The target is the archaeal small ribosomal subunit protein uS10.

Target sequence: MSKARIRLESQNCADLDAVCNQIRDIAVRAGVELKGPVPLPTKKLRISTRKTPCGDGSDTYEKWEMRIHKRLIEITADDRIMREVMRIRIPDSVHVEMTLG

Starting nanobody binder, numbered sequentially along its chain: QVQLVESGGGLVQAGGSLRLSCAASGFTSSDQVTAWFRRAPGKEREFVAAIPWNPSMTFYTDSVKGRFTISRDHAKNTVSLQMNSLRPEDTAVYYCATKRLDGEYNYWGQGTRVTVSA

Backbone model:
């Protein structure tokens, strides 16, 4: 048995939570202990773009904020559990990184 | 039948970078897992990183987290290991291996040597 730390991130909270729920379901079915999901600090990216080329001497900018939500799950896992996790369909908006210790 | 060919090994100074490649020929499938292992002199072979067919999911041993990045290029049918901030303890022969999700690592490359000098 080894511990896996699963880091998930996404701009889409619904997709993020859906993947977290699937991992929880795997842990419940297998009867293993799961810790989390623990929310990690949200990464904020600020992007400024110019609005209009036809302004009469002043620059105007649109300001956009992109938020990258993060979760940490720790699970006690064996090969069967890890295979089930690998079968999860991960939306393109979600990235998953696992560290096996 | 899958055949694996590693490339990209070499000599590099500590703090440097290398990019290993694993080219696969033969059958590939949506349940395939490709992994990198390494064997340092006098030590047992150890897991480094893995990537299933779905490249949005990656696996790393704790000692390489944040320094190594595994990736898959479906167009070239290759798996790469970008190794940054290399340390002398990363010196090893690196092997590419593949398995089906429910199987064992039965297909191995010949290995590529990585030497990190102090």
């Amino acid at each position: 048995m080894s511990k896996a730390r699963i880091r998930l991130e996404s701009q889409n909270c619904a997709d993020l939570d859906a993947v977290c729920n699937q991992i929880r379901d795997i842990a419940v079915r297998a009867g293993v202990e799961l810790k989390g999901p623990v929310p990690l600090p949200t990464k904020k990216l600020r992007i400024s773009t110019r609005k209009t080329p036809c302004g009469d001497g002043s620059d105007t900018y649109e300001k956009w904020e992109m938020r990258i939500h993060k979760r940490l799950i720790e699970i006690t896992a064996d090969d069967r559990i890890m295979r089930e996790v690998m079968r999860i369909r991960i939306p393109d908006s979600v990235h998953v990184e696992m560290t096996l210790g | 039948q899958v055949q694996l060919v590693e490339s990209g090994g070499g000599l590099v100074q500590a703090g440097g970078s290398l990019r290993l490649s694993c080219a696969a020929s033969g059958f590939t499938s949506s349940d395939q897992v490709t992994a990198w292992f390494r064997r340092a002199p006098g030590k047992e072979r150890e897991f480094v990183a893995a990537i299933p067919w779905n490249p949005s999911m990656t696996f790393y041993t704790d000692s390489v987290k944040g320094r190594f990045t595994i990736s898959r290029d479906h167009a070239k049918n290759t798996v790469s290991l970008q190794m940054n901030s290399l340390r002398p303890e990363d010196t090893a022969v690196y092997y590419c291996a593949t398995k089906r999700l429910d199987g064992e690592y039965n297909y191995w490359g010949q290995g590529t040597r990585v030497t990190v000098s102090a």

All structures and binding changes here are computed predictions, not experimental observations.

Q: In what direction, if any, would mutating the binder's Gly103 to Asp move binding to the target?

A: Upward, the model predicts. In CDR3, Gly103 has no lasting target contact, and Asp only grazes the target's Arg83. Attraction between their opposite charges may help. This variant becomes the template, the best design so far, on which trials build.

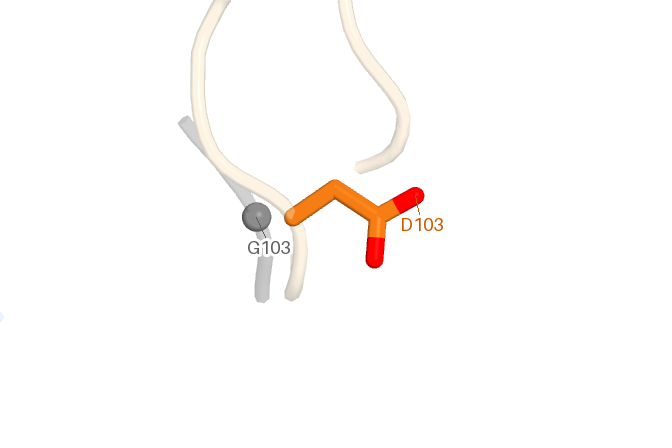
Gly103 to Asp, with old side chains gray, new ones orange and target residues blue, though none is near enough to draw here. Here and below, any dashes link polar atoms that lie close in one sampled model; the text goes by what most predictions agree on, which may be fewer bonds.

Q: Does Pro52 to Asn make the template a weaker binder?

A: Yes, far weaker in the prediction. Pro52 in CDR2 just brushes the target's Met86, yet with Asn the binder cannot be placed reliably. Proline's rigid ring may help shape the loop.

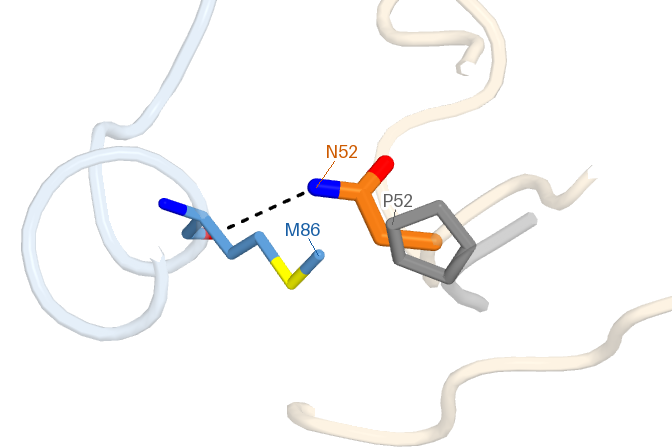
Pro52 to Asn, beside the target's Met86.

Q: Does Ser56 to Asn leave the template's binding intact?

A: Yes, and predicted binding improves. Both residues form a backbone hydrogen bond from CDR2 to the target's Val96. Asn also hydrogen-bonds to the target's Asp92 backbone and His95, and rests against that histidine, while the binder's Asn54 gains a hydrogen bond to the target's Ile90 backbone. The longer amide side chain probably reaches partners that serine cannot. Asn56 joins Asp103 in the template.

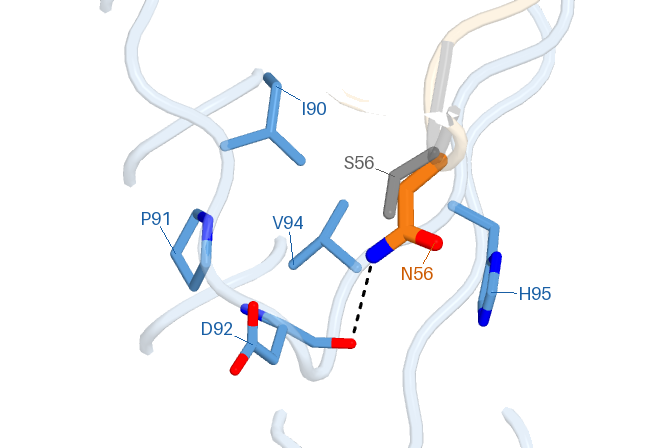
Ser56 to Asn, with the target's Ile90, Asp92 and His95.

Q: Hypothetically, would Pro52 to Leu make the template worse at binding or better?

A: Much worse, as modelled. Pro52 now has no persistent target contact, and Leu leaves no dependable bound arrangement. With polar and hydrophobic replacements both failing, proline's role is likely structural.

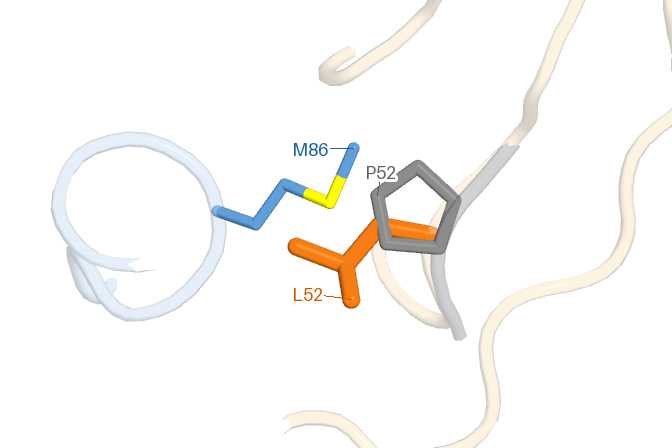
Pro52 to Leu, overlaid on the template's pose near the target's Met86.

Q: Which way, if at all, would Leu101 to Trp move the template's binding?

A: Sharply downward, by prediction. Leu101 in CDR3 nestles against Arg83, Met86 and Arg87 on a target helix. The Trp variant has no convincing fit, perhaps because its double ring is too large for the space.

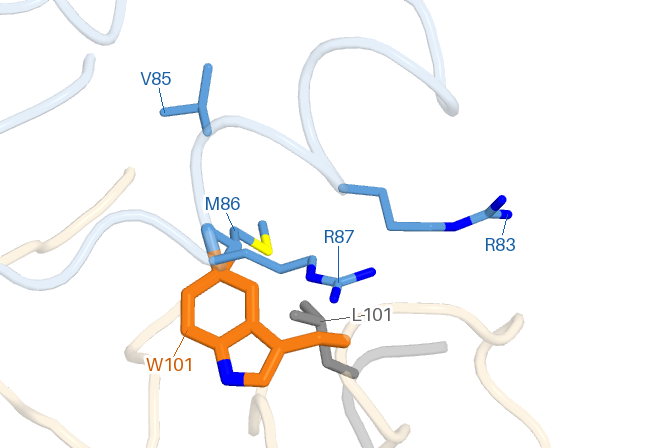
Leu101 to Trp, with the target's Arg83, Met86 and Arg87.

Q: Does Asn54 to Trp weaken the template's hold on the target?

A: Yes, the predicted loss is large. Asn54 in CDR2 hydrogen-bonds to the target's Ile90 backbone, whereas Trp yields no trustworthy complex. A bulky ring may crowd this part of the loop.

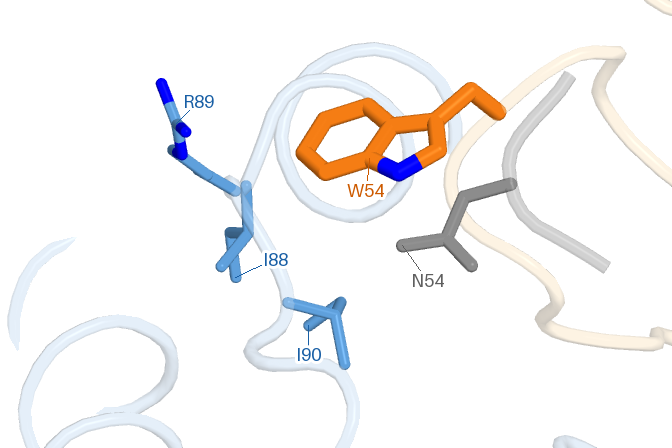
Asn54 to Trp, overlaid on the template's pose by the target's Ile88, Arg89 and Ile90.

Q: Does Trp53 to Tyr leave the template's binding intact?

A: No, it impairs computed binding. Neither residue touches the target consistently, but the binder's Asn56 loses its hydrogen bond and packing with the target's His95. Trp53 may support CDR2 indirectly, though the contacts leave the cause uncertain.

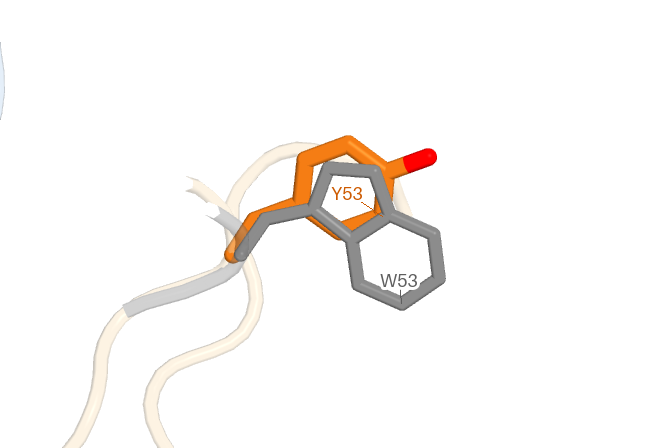
Trp53 to Tyr, with no target residue near enough to draw.

Q: Would Glu104 to Trp make the template bind worse or better?

A: Far worse, the model suggests. Glu104 in CDR3 forms a salt bridge with the target's Arg83, and with Trp the binder's placement becomes uncertain. Lost charge, added bulk or both could be responsible.

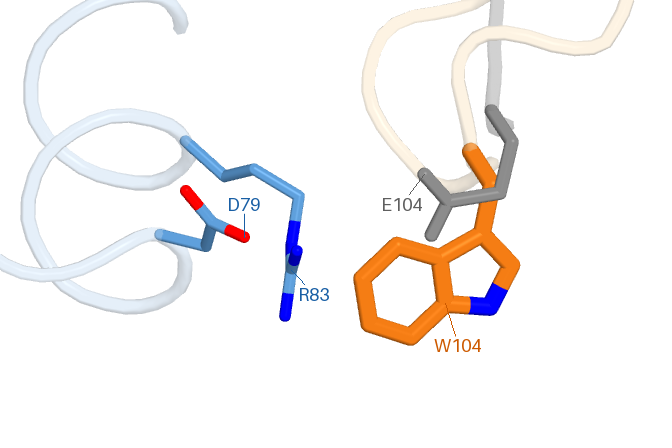
Glu104 to Trp, with the target's Asp79 and Arg83.

Q: In what direction, if any, would reverting the binder's Asp103 to Gly move binding?

A: Downward, as predicted. The faint contact with the target's Arg83 disappears, and the binder's Asn56 lets go of the target's His95. This agrees with the first trial: Asp may offer useful charge or a less flexible loop.

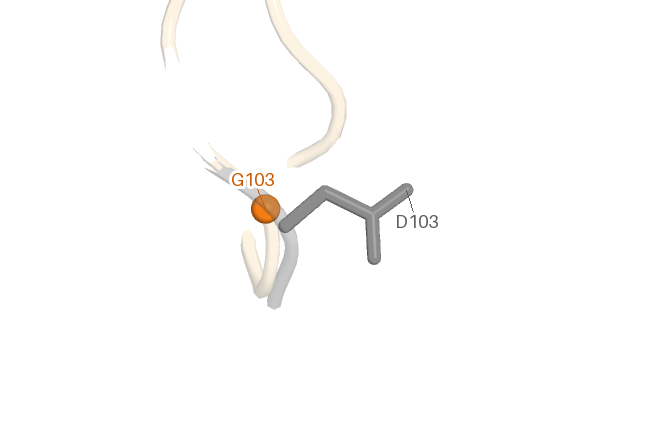
Asp103 to Gly, with no target residue close enough to show.

Q: Does Met57 to Asp make the template a weaker binder?

A: Yes, it is expected to be much weaker. Met57 in CDR2 lies against a hydrophobic patch formed by the target's Val85, Met86, Ile90 and Val96. The Asp variant finds no reliable position, probably because a short, charged side chain fills the patch poorly and is costly to bury.

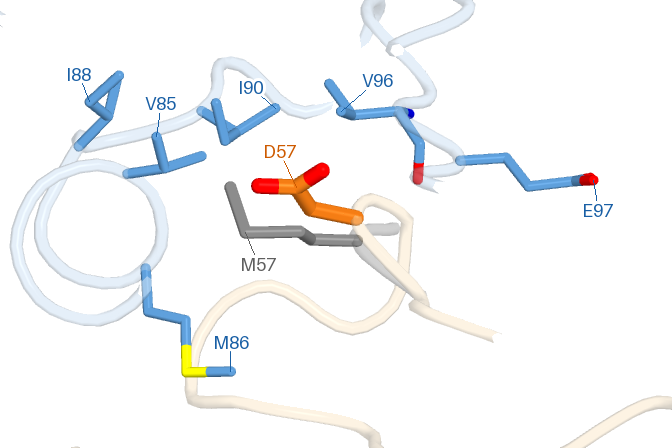
Met57 to Asp, overlaid on the template's pose among the target's Val85, Met86, Ile90 and Val96.

Q: Does the template's binding survive Thr58 to Leu intact?

A: No, predicted binding suffers. Both residues make backbone hydrogen bonds from CDR2 to the target's Val96 and Met98, so the contacts do not explain the loss. Threonine's preference for strand geometry may matter.

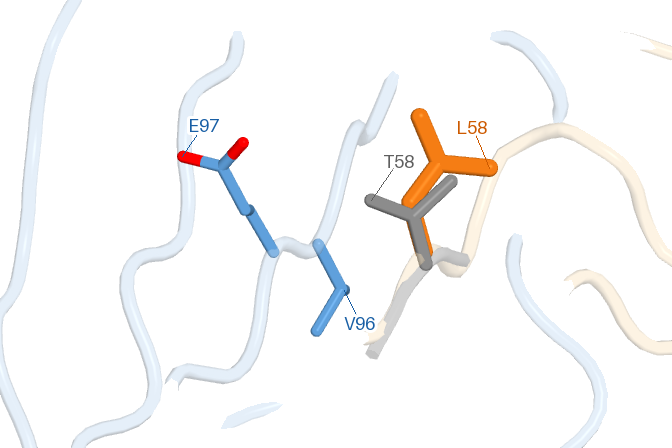
Thr58 to Leu, beside the target's Val96 and Glu97.

Q: Hypothetically, would Asn54 to Ser make the template worse at binding or better?

A: Neither; predicted binding is about the same, and the template keeps Asn54. Ser gives up the hydrogen bond to the target's Ile90, while the binder's Asn56 trades its contacts with the target's His95 for a hydrogen bond to the target's Pro91 backbone. The lost contacts therefore seem dispensable or replaceable.

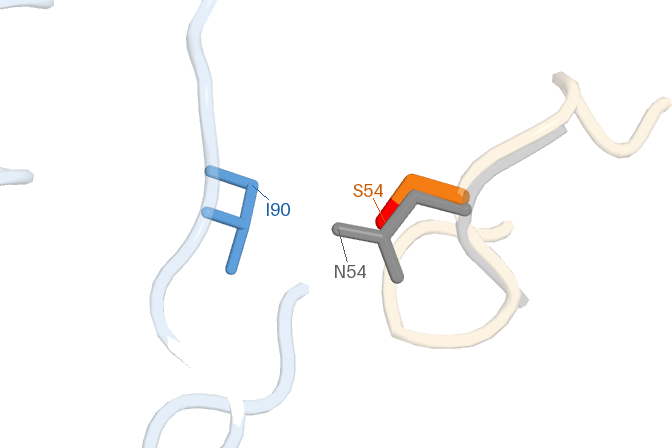
Asn54 to Ser, near the target's Ile90.

Q: Where, if anywhere, would Leu101 to Val move the template's binding?

A: Downward, according to the model. Val still meets the target's Arg83 and Arg87 but no longer its Met86. Elsewhere, the binder's Asp62 gains a salt bridge to the target's Arg5, and the binder's Asn56 loses its hydrogen bond to the target's His95. Valine is hydrophobic but apparently too short.

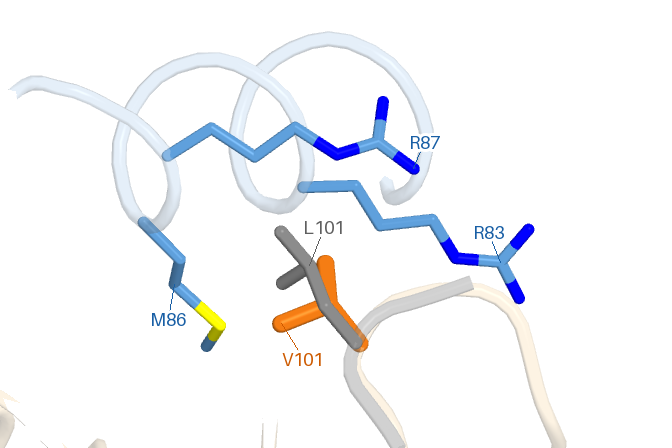
Leu101 to Val, with the target's Arg83, Met86 and Arg87.

Q: Does Leu101 to Glu weaken the template's binding?

A: Yes, severely in the prediction. Leucine's packing against the target's Arg83, Met86 and Arg87 gives way to an ill-defined complex. Despite the nearby positive charges, this spot seems to need nonpolar contact, which methionine and the carbon stems of arginines can provide.

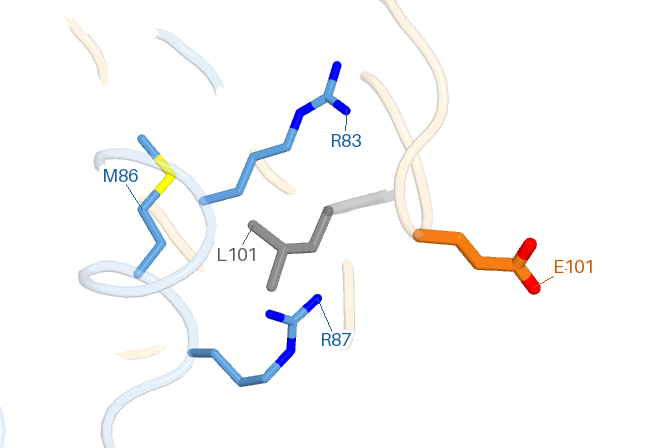
Leu101 to Glu, overlaid on the template's pose by the target's Arg83, Met86 and Arg87.

Q: Does Asn54 to Ile leave the template's binding intact?

A: No, modelled binding declines. Ile loses the hydrogen bond to the target's Ile90. The binder's Asn56 and Phe47 also lose contact with the target's Asp92 and Leu100, respectively, although the binder's Pro52 now leans on the target's Met86. Taken with Ser and Trp, this suggests that position 54 suits small polar residues.

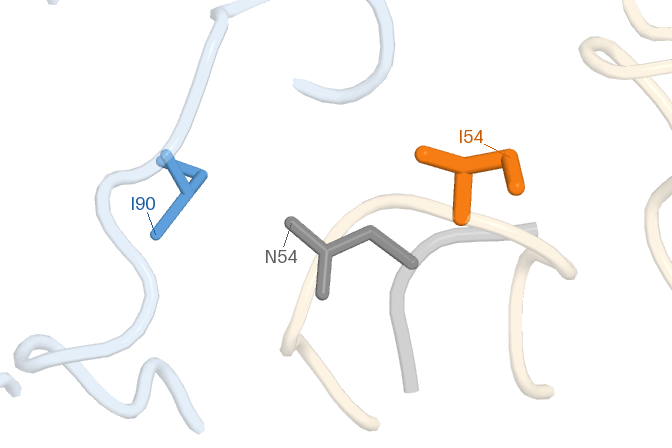
Asn54 to Ile, near the target's Ile90.

Q: Would Leu101 to Asp make the template a worse binder or a better one?

A: A far worse one, as computed. Where Leu sits against the target's Arg83, Met86 and Arg87, Asp gives no credible binding arrangement. As with Glu, charge appears unable to replace hydrophobic packing.

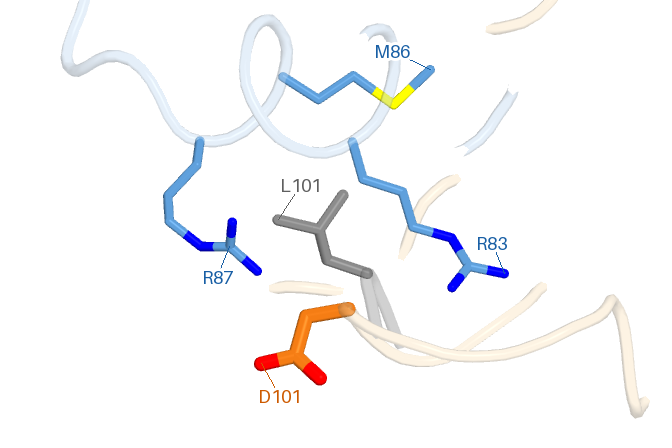
Leu101 to Asp, overlaid on the template's pose by the target's Arg83, Met86 and Arg87.

Q: In what direction, if any, would Asp102 to Gly move the template's binding?

A: Steeply downward, the model predicts. Asp102 in CDR3 forms a salt bridge with the target's Arg87, and the Gly variant cannot be positioned with confidence. Glycine removes the charge and may also loosen the loop beside the binder's Leu101.

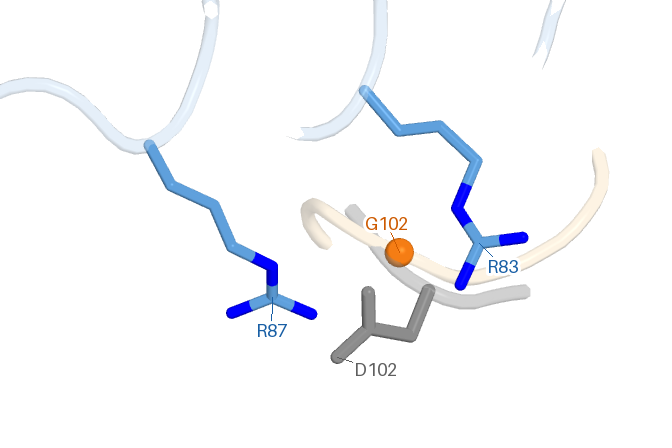
Asp102 to Gly, with the target's Arg83 and Arg87.

The best design carries two mutations, Ser56 to Asn and Gly103 to Asp. It is predicted to bind far better than the starting nanobody, with moderate confidence in the modelled interface.

Final sequence: QVQLVESGGGLVQAGGSLRLSCAASGFTSSDQVTAWFRRAPGKEREFVAAIPWNPNMTFYTDSVKGRFTISRDHAKNTVSLQMNSLRPEDTAVYYCATKRLDDEYNYWGQGTRVTVSA

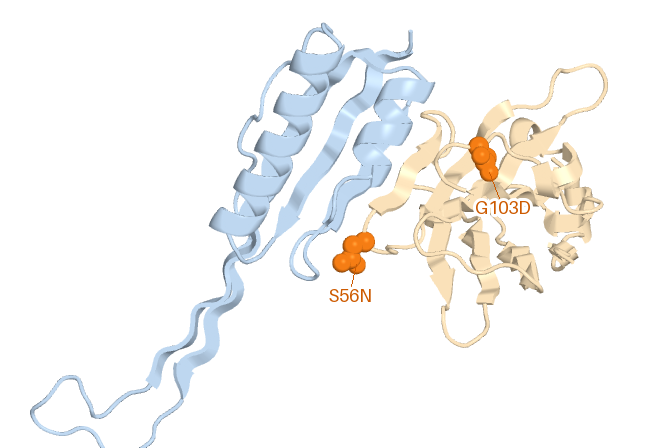
The final complex, with the target pale blue, the binder pale orange and the binder's Asn56 and Asp103 side chains as orange spheres.

The predictions favor a binder that engages both a strand and a helix of this target. The backbones of the binder's Asn56, Thr58, Tyr60 and Asp62 pair with the target strand from Val96 to Leu100. Asn suits binder position 56, where it adds hydrogen bonds, and Thr fares better than Leu at 58. The binder's hydrophobic Met57 and Phe59 cover the nonpolar surface around the target's Met86.

Against the helix, the predictions favor a leucine-sized hydrophobic side chain at binder position 101, followed by acidic ones: Asp102 for the target's Arg87, and Asp103 and Glu104 near the target's Arg83. In the binder's CDR2, they favor keeping Pro52 and Trp53, despite little direct contact, and a small polar residue at 54. They argue against negative charge at 57 or 101, bulky rings at 54, 101 or 104, and glycine at 102 or 103.